# A nanobody against the strand and helices of a RelE/StbE toxin

A leucine on a β-strand of this target offers a binder two things at once: a backbone to hydrogen-bond with and a greasy side chain to lean against. The target is a type II toxin-antitoxin system mRNA interferase toxin of the RelE/StbE family, from Methanobacterium, and the binder is a 118-residue nanobody.

Target sequence: MTFFLDVSDEAKHRLRKLKKKDPELTKRILKKFDLIIKNPYHYEVLKGDLHDARKAPVGDKYRIIFDIHEDEKSVIILLFGHRKDIYTKNELFKAFQKSKKRR

Starting nanobody: QVQLVETGGGLVQAGGSLRLSCATSGFTIRRNSVGWYRQAPGKERELVASISDRGSINYADSVKGRFTISRDNAKNTISLEMNSLKPDDTAVYYCNIDLDFLPGDENWGQGTQVTVSS

Every structure and outcome here is a computational prediction, and none comes from an assay. Residues are numbered sequentially along each chain, without an antibody numbering scheme.

That leucine is the target's Leu5. In the starting design, the nanobody's CDR1 loop runs along its strand, while CDR3 lies against helical residues including the target's Lys12, Leu15, Lys19 and Leu30. Each variant is made from the best design so far and compared with it.

## CDR1 and the helix-facing tip of CDR3

T28F is predicted to underperform the starting design by a wide margin. In CDR1, Thr28 makes a backbone-to-backbone hydrogen bond with the target's Leu5 and rests against Leu5 and Asp6. Phenylalanine gives these up and touches the target's Phe4, Glu72 and Ser74 instead, while the nanobody's framework Asn76 loses Phe4 and its Arg31 loses a salt bridge to Asp9. The ring seems too bulky to let the loop lie along the strand.

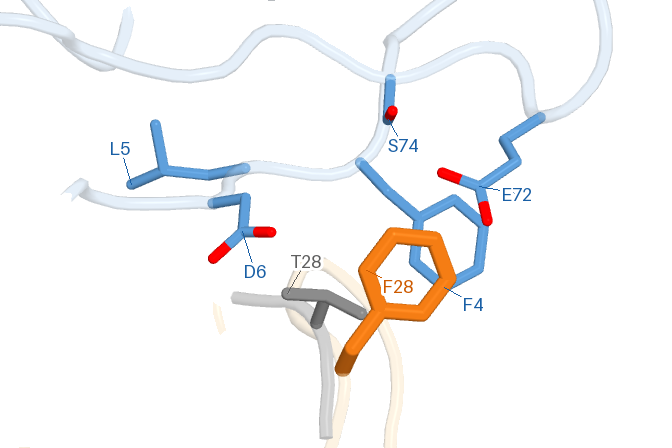
T28F near the target's Phe4, Leu5, Asp6, Glu72 and Ser74, with the old side chain in gray, the new one in orange and target residues in blue. In every panel, a dashed line is a polar contact in that particular model; some don't hold up in repeat predictions, and the text doesn't count them.

R30S brings a steep decline in predicted affinity. Arg30, also in CDR1, forms a salt bridge with the target's Glu72, although it sits near the target's positively charged Arg102. The serine variant cannot be placed reliably on the target. Serine is short and neutral, so the likely cost is the lost reach to that acid.

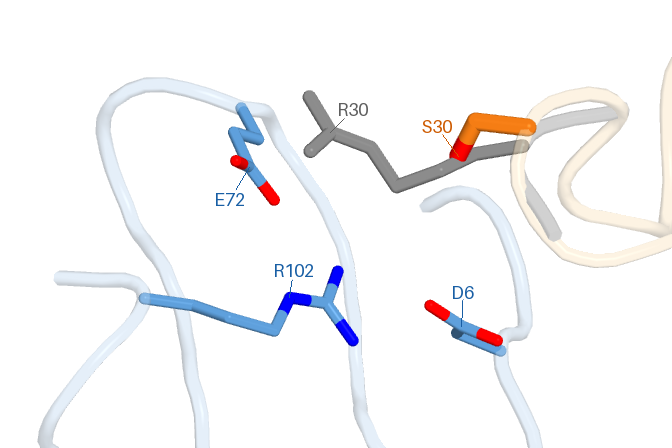
R30S laid onto the earlier design's pose, with the target's Asp6, Glu72 and Arg102.

With L102S, the nanobody shows a large loss of modelled affinity. Its Leu102, in CDR3, lies against the target's Leu30 and hydrogen-bonds through its backbone to Lys19. No dependable binding mode emerges for the variant. A small polar side chain probably cannot replace the hydrophobic contact between two leucines.

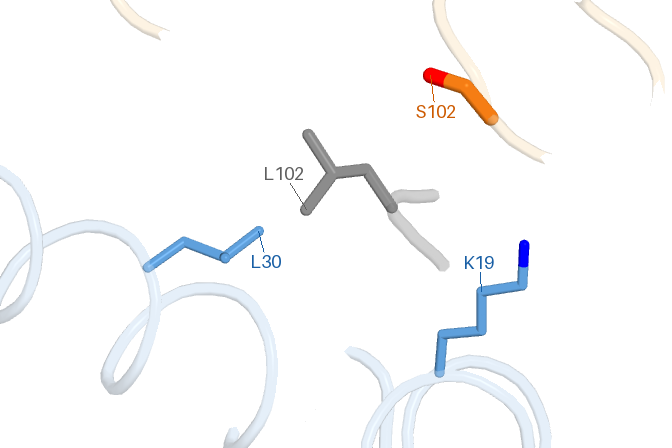
L102S laid onto the earlier design's pose, beside the target's Lys19 and Leu30.

R31Y appears strongly detrimental to predicted binding. Arg31 in CDR1 forms salt bridges with the target's Asp6 and Asp9, hydrogen-bonds to the backbone of Val7, and uses its own backbone to bond with Lys12. Tyrosine would remove any repulsion from the target's nearby Lys12 and Arg102, but the variant's placement is uncertain. Pairing with the acids seems to matter more than avoiding those like charges.

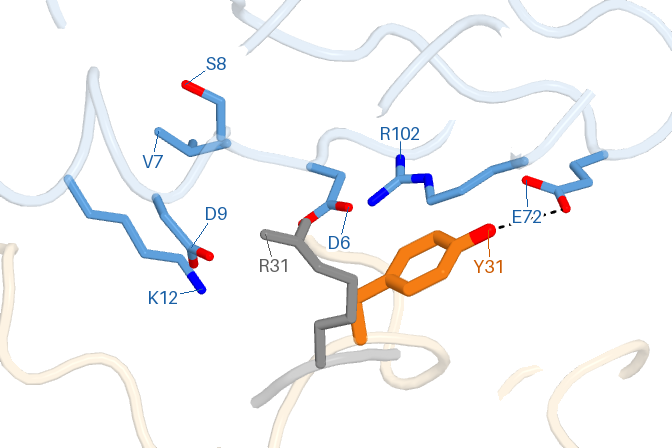
R31Y among the target's Asp6, Val7, Asp9, Lys12, Glu72 and Arg102.

N32T falls far short of the starting design in the predictions. Asn32 in CDR1 hydrogen-bonds to the target's Lys12, and with threonine there the complex has no well-defined arrangement. Threonine can also accept a hydrogen bond, but it is shorter and branches next to the backbone, so it may miss the lysine or disturb the loop.

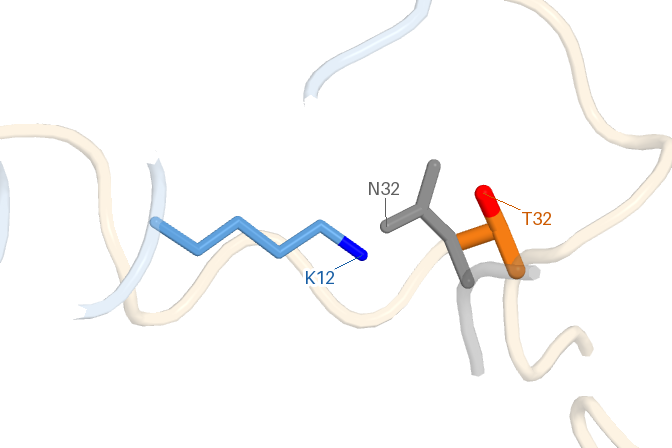
N32T next to the target's Lys12.

T28S makes no real departure from the starting design's computed affinity. Serine keeps the backbone bond to the target's Leu5 and the contact with Asp6, though it no longer rests against Leu5. Nearby, the nanobody's Arg31 lets go of Val7 and Asp9. Threonine's methyl group looks dispensable, and serine offers no advantage, so Thr28 stays.

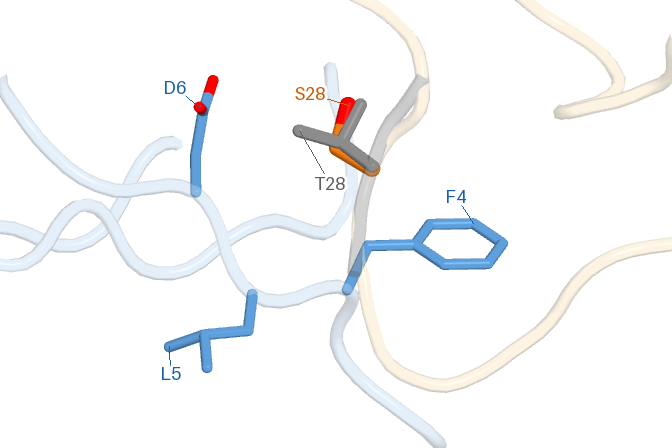
T28S beside the target's Phe4, Leu5 and Asp6.

## The hydrophobic surface around the target's Leu5 and Leu30

The nanobody carrying F27Y shows a gain in predicted affinity. Phe27 in CDR1 lies across the target's Leu5 and Val7, and tyrosine covers the same residues. The aromatic ring is preserved, and the added hydroxyl has no evident partner, so the contacts do not explain the gain. F27Y is carried forward as the best design so far.

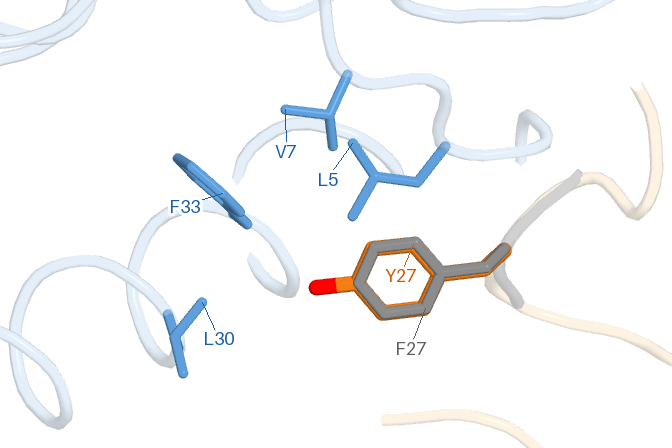
F27Y with the target's Leu5, Val7, Leu30 and Phe33.

L102F looks highly unfavorable for modelled binding. It replaces the CDR3 leucine that touches the target's Leu30 with a larger, flatter hydrophobic group, and the variant finds no convincing fit. Since serine also fares badly here, the position seems to need a particular size and shape as well as a nonpolar surface.

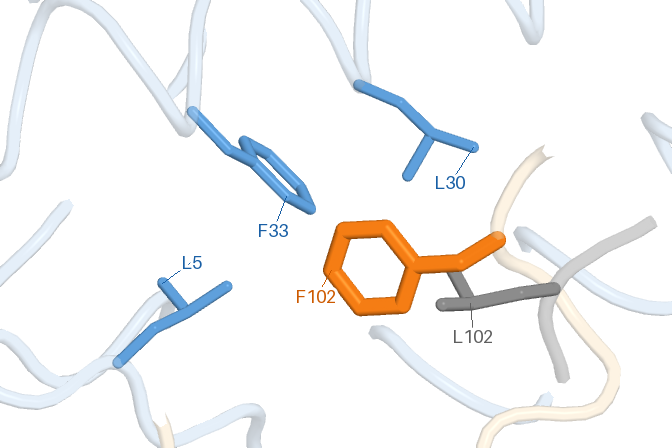
L102F near the target's Leu5, Leu30 and Phe33.

## Backbone pairing along the strand

T28S, now added to F27Y, is predicted to roughly match the best design so far. In this background, threonine and serine make the same contacts: the backbone bond to the target's Leu5 and a touch on Asp6. That again suggests the methyl group adds little, and Thr28 is kept.

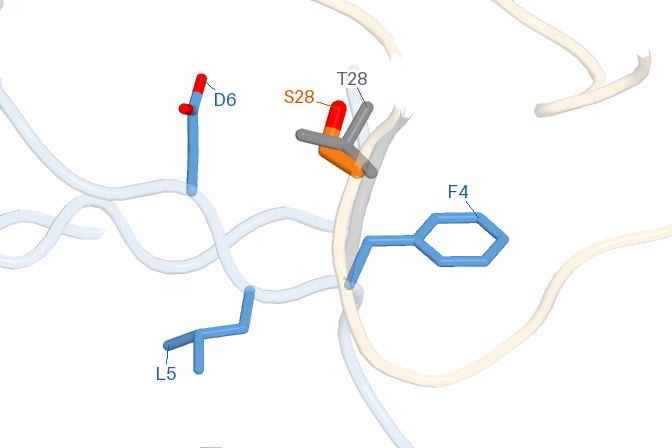
T28S in the F27Y background, with the target's Phe4, Leu5 and Asp6.

G26T gives an improvement in computed affinity over the best design so far. Gly26 in CDR1 makes its own backbone-to-backbone hydrogen bond with the target's Leu5, and threonine retains it. The only contact change is that the nanobody's Arg31 loses its backbone bond to Lys12, which does not account for a gain. Threonine favors extended backbones and is less flexible than glycine, so it may steady the loop against the strand. The best design so far now carries G26T/F27Y.

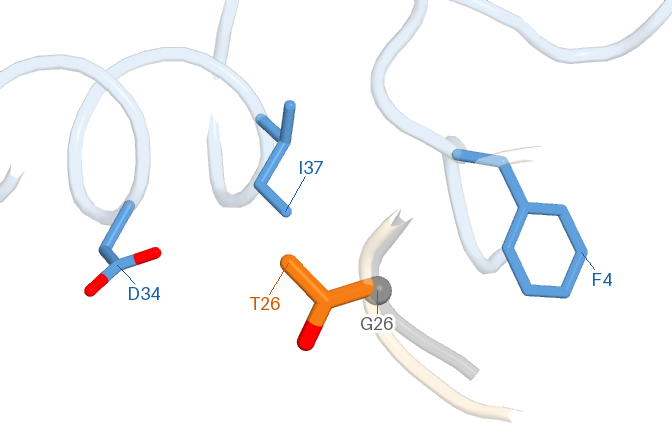
G26T with the target's Phe4, Asp34 and Ile37.

## The aromatic contacts of both loops

With F101Q, the nanobody suffers a large loss of predicted affinity. Phe101 in CDR3 spans the target's strand and helix, touching Val7, Lys12 and Leu15. The glutamine variant has no trustworthy position on the target. A flexible amide is probably a poor cover for a surface made of valine, leucine and, presumably, the hydrocarbon stem of lysine.

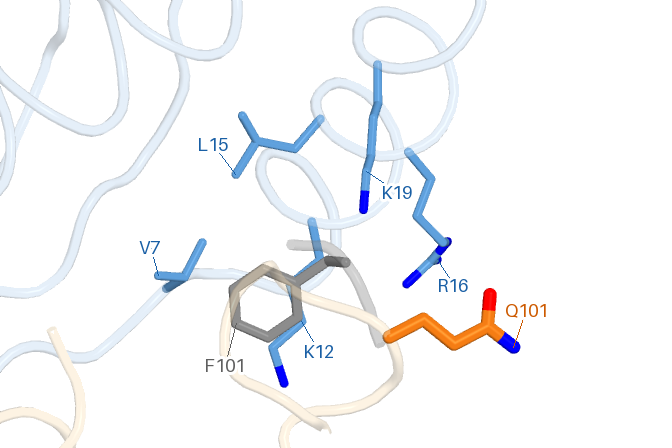
F101Q among the target's Val7, Lys12, Leu15, Arg16 and Lys19.

Y27N appears very damaging to computed binding. It removes the CDR1 ring that covers the target's Leu5 and Val7, and how the variant would dock is left unresolved. Both phenylalanine and tyrosine make that contact, so asparagine is likely too small and polar for the job.

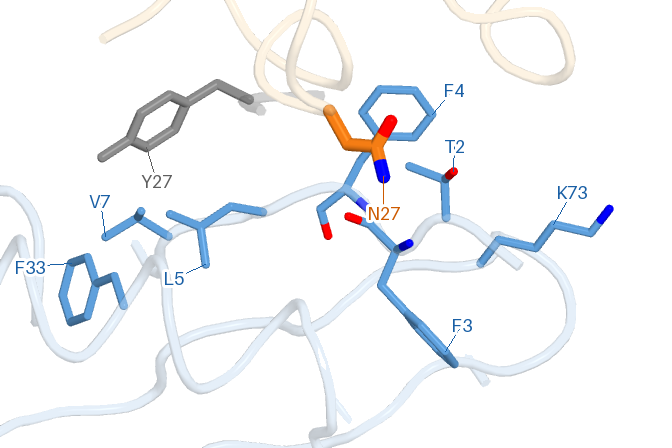
Y27N laid onto the earlier design's pose, with target residues including Phe4, Leu5, Val7 and Phe33.

F101E is expected to perform far worse than the best design so far. Glutamate might seem a natural partner for the target's Lys12, Arg16 and Lys19, but no reliable complex results when it replaces the CDR3 ring. As with glutamine, the likely problem is losing hydrophobic contact with the target's Val7 and Leu15, which an opposite charge does not appear to make up for.

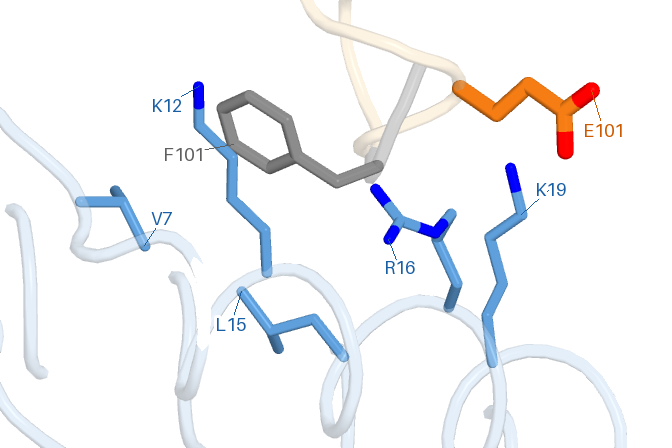
F101E among the target's Val7, Lys12, Leu15, Arg16 and Lys19.

## CDR3 along the helices

D100R leaves predicted affinity about where it was. Asp100 in CDR3 forms a salt bridge with the target's Arg16 and a backbone hydrogen bond with Lys19. Arginine loses the salt bridge and keeps the backbone bond. That even a charge reversal is tolerated suggests this ion pair contributes little, perhaps because it is exposed to water. Asp100 stays.

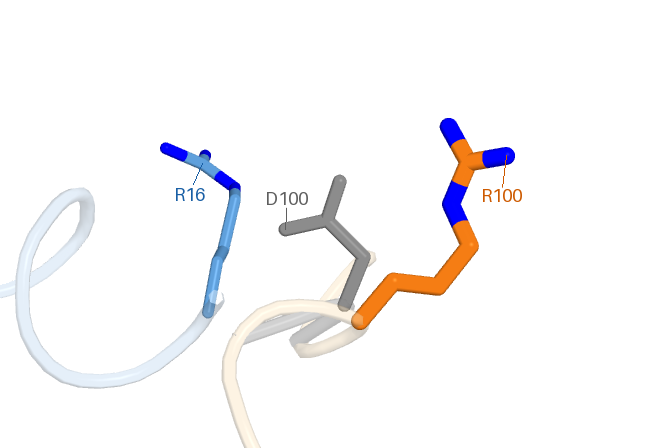
D100R beside the target's Arg16.

The P103Y variant shows a sharp drop in modelled affinity. Pro103 in CDR3 nestles against the target's Thr26 and Leu30, and with tyrosine the nanobody cannot be positioned with any certainty. Proline is compact and restricts the backbone, so the mutation may both crowd the helix and loosen the loop.

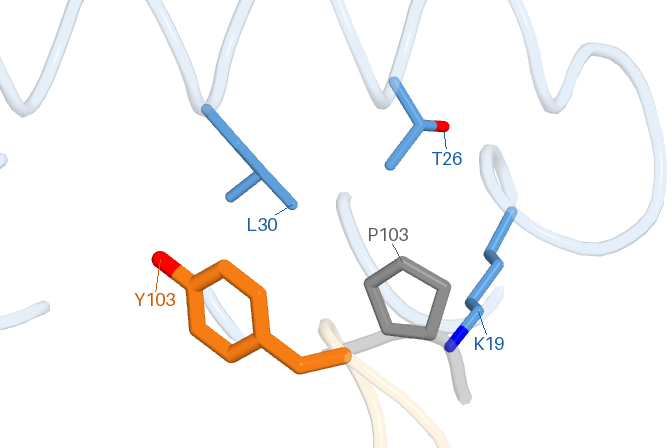
P103Y near the target's Lys19, Thr26 and Leu30.

L102D is predicted to be severely detrimental to binding. Aspartate still touches the target's Leu30 but loses the backbone bond to Lys19. The nanobody's Phe101 gains contact with Leu30 and its Arg31 regains the bond to Lys12, yet its Tyr27 leaves Val7, and its Arg30 and Arg31 each lose a contact with Glu72. A charge against leucine is probably costly, and the changes in CDR1 suggest that the whole interface shifts.

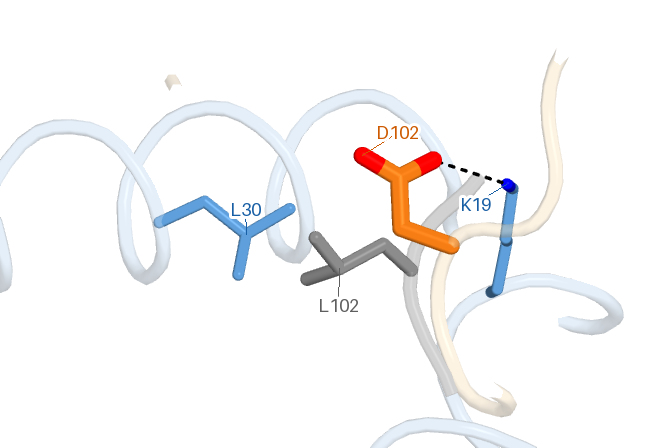
L102D beside the target's Lys19 and Leu30.

## Where the loops meet the target's Asp6, Val7 and Leu30

T28A lags far behind the best design so far in predicted binding. Alanine keeps the backbone bond to the target's Leu5 and the contact with Asp6. The nanobody's Tyr27 loses Val7, while its Arg30 gains bonds to Asp6 and Ser74 and its Asp100 settles against Arg16. These contacts do not readily explain so large a loss. With serine tolerated and both alanine and phenylalanine disfavored, a small side chain bearing a hydroxyl may help hold CDR1 in shape.

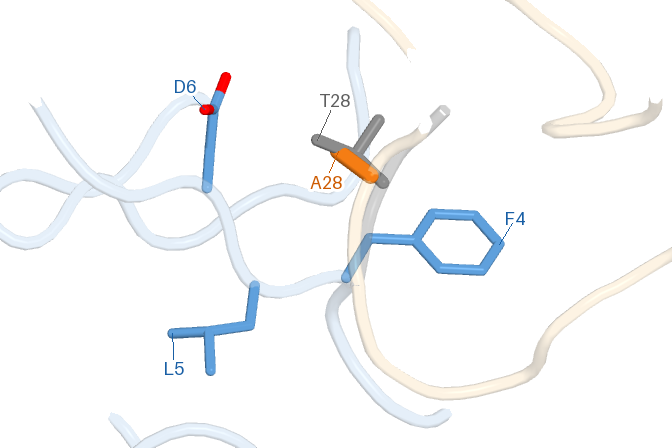
T28A with the target's Phe4, Leu5 and Asp6.

F101I causes a major decline in computed affinity. Isoleucine still touches the target's Lys12 and Leu15 but no longer reaches Val7. The nanobody's Tyr27 also loses Val7, and its Arg30 and Arg31 each give up a contact with Glu72, although its framework Gln1 gains a backbone bond to Asp34. Hydrophobicity alone seems insufficient here, and the ring's breadth may be what links strand to helix.

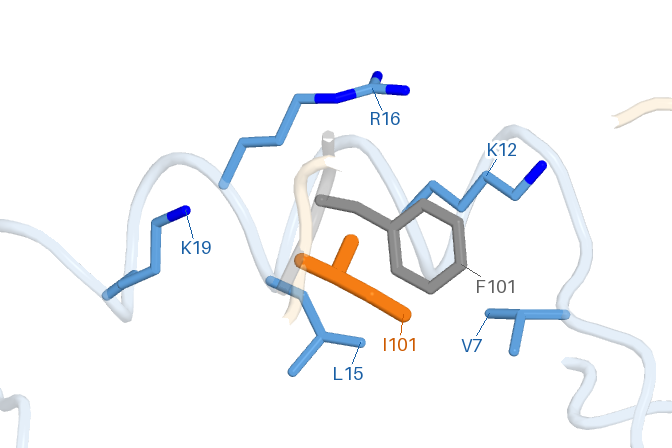
F101I among the target's Val7, Lys12, Leu15, Arg16 and Lys19.

With P103S, the nanobody shows a loss of predicted affinity, though a milder one than with tyrosine. Serine trades proline's contacts with the target's Thr26 and Leu30 for a hydrogen bond to Lys19, and the nanobody's Asp100 and Leu102 lose their backbone bonds to that lysine. Its Phe101 leaves Val7 and picks up Leu30, and its Gln1 bonds to Asp34. Proline probably holds CDR3 in a shape that presents its backbone to the helix.

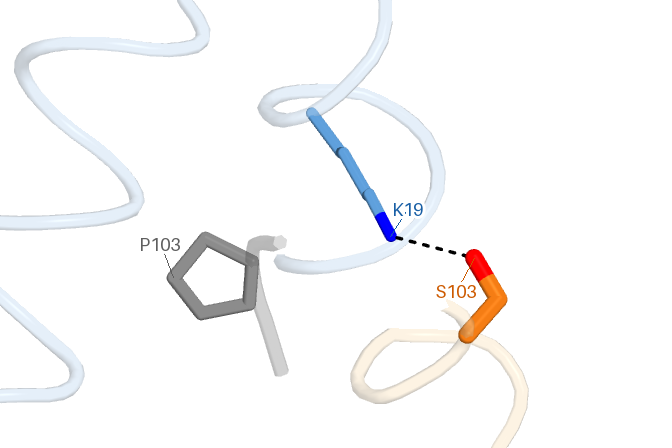
P103S near the target's Lys19, with the old binder laid onto the new pose.

## The interface as a whole

The best design overall is G26T/F27Y, which is predicted to bind better than the starting nanobody and has a confidently modelled interface.

Final nanobody: QVQLVETGGGLVQAGGSLRLSCATSTYTIRRNSVGWYRQAPGKERELVASISDRGSINYADSVKGRFTISRDNAKNTISLEMNSLKPDDTAVYYCNIDLDFLPGDENWGQGTQVTVSS

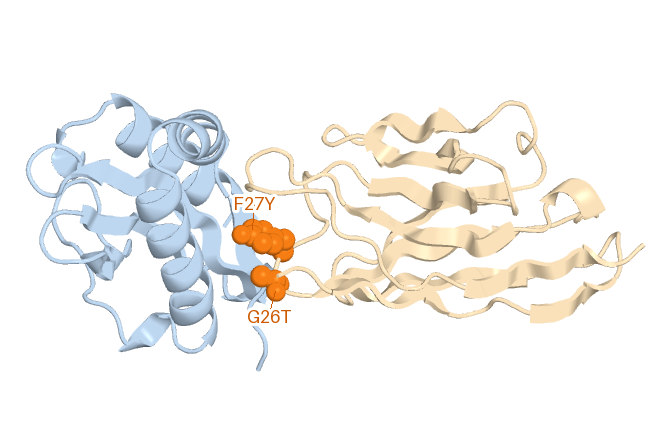
The whole final complex, with the target in pale blue, the binder in pale orange and the side chains that differ from the start as orange spheres.

Along the target's strand, the predictions favor a CDR1 that pairs its backbone with Leu5 through binder positions 26 and 28. They prefer threonine to glycine at 26, and threonine or serine to alanine or phenylalanine at 28. Position 27 does best with an aromatic ring over the target's Leu5 and Val7, with tyrosine ahead of phenylalanine. Arginines at binder positions 30 and 31 suit the target's Glu72 and Asp6, and asparagine at 32 suits its Lys12.

Along the helices, they favor phenylalanine at binder position 101 across the target's Val7, Lys12 and Leu15, leucine at 102 against Leu30, and proline at 103 against Thr26 and Leu30, with the loop's backbone bonded to Lys19. Position 100 accepts either aspartate or arginine. The changes they disfavor are removing the CDR1 arginines, placing polar or charged groups on the hydrophobic contacts, and swapping the well-fitted side chains at 101 to 103 for hydrophobic ones of a different shape.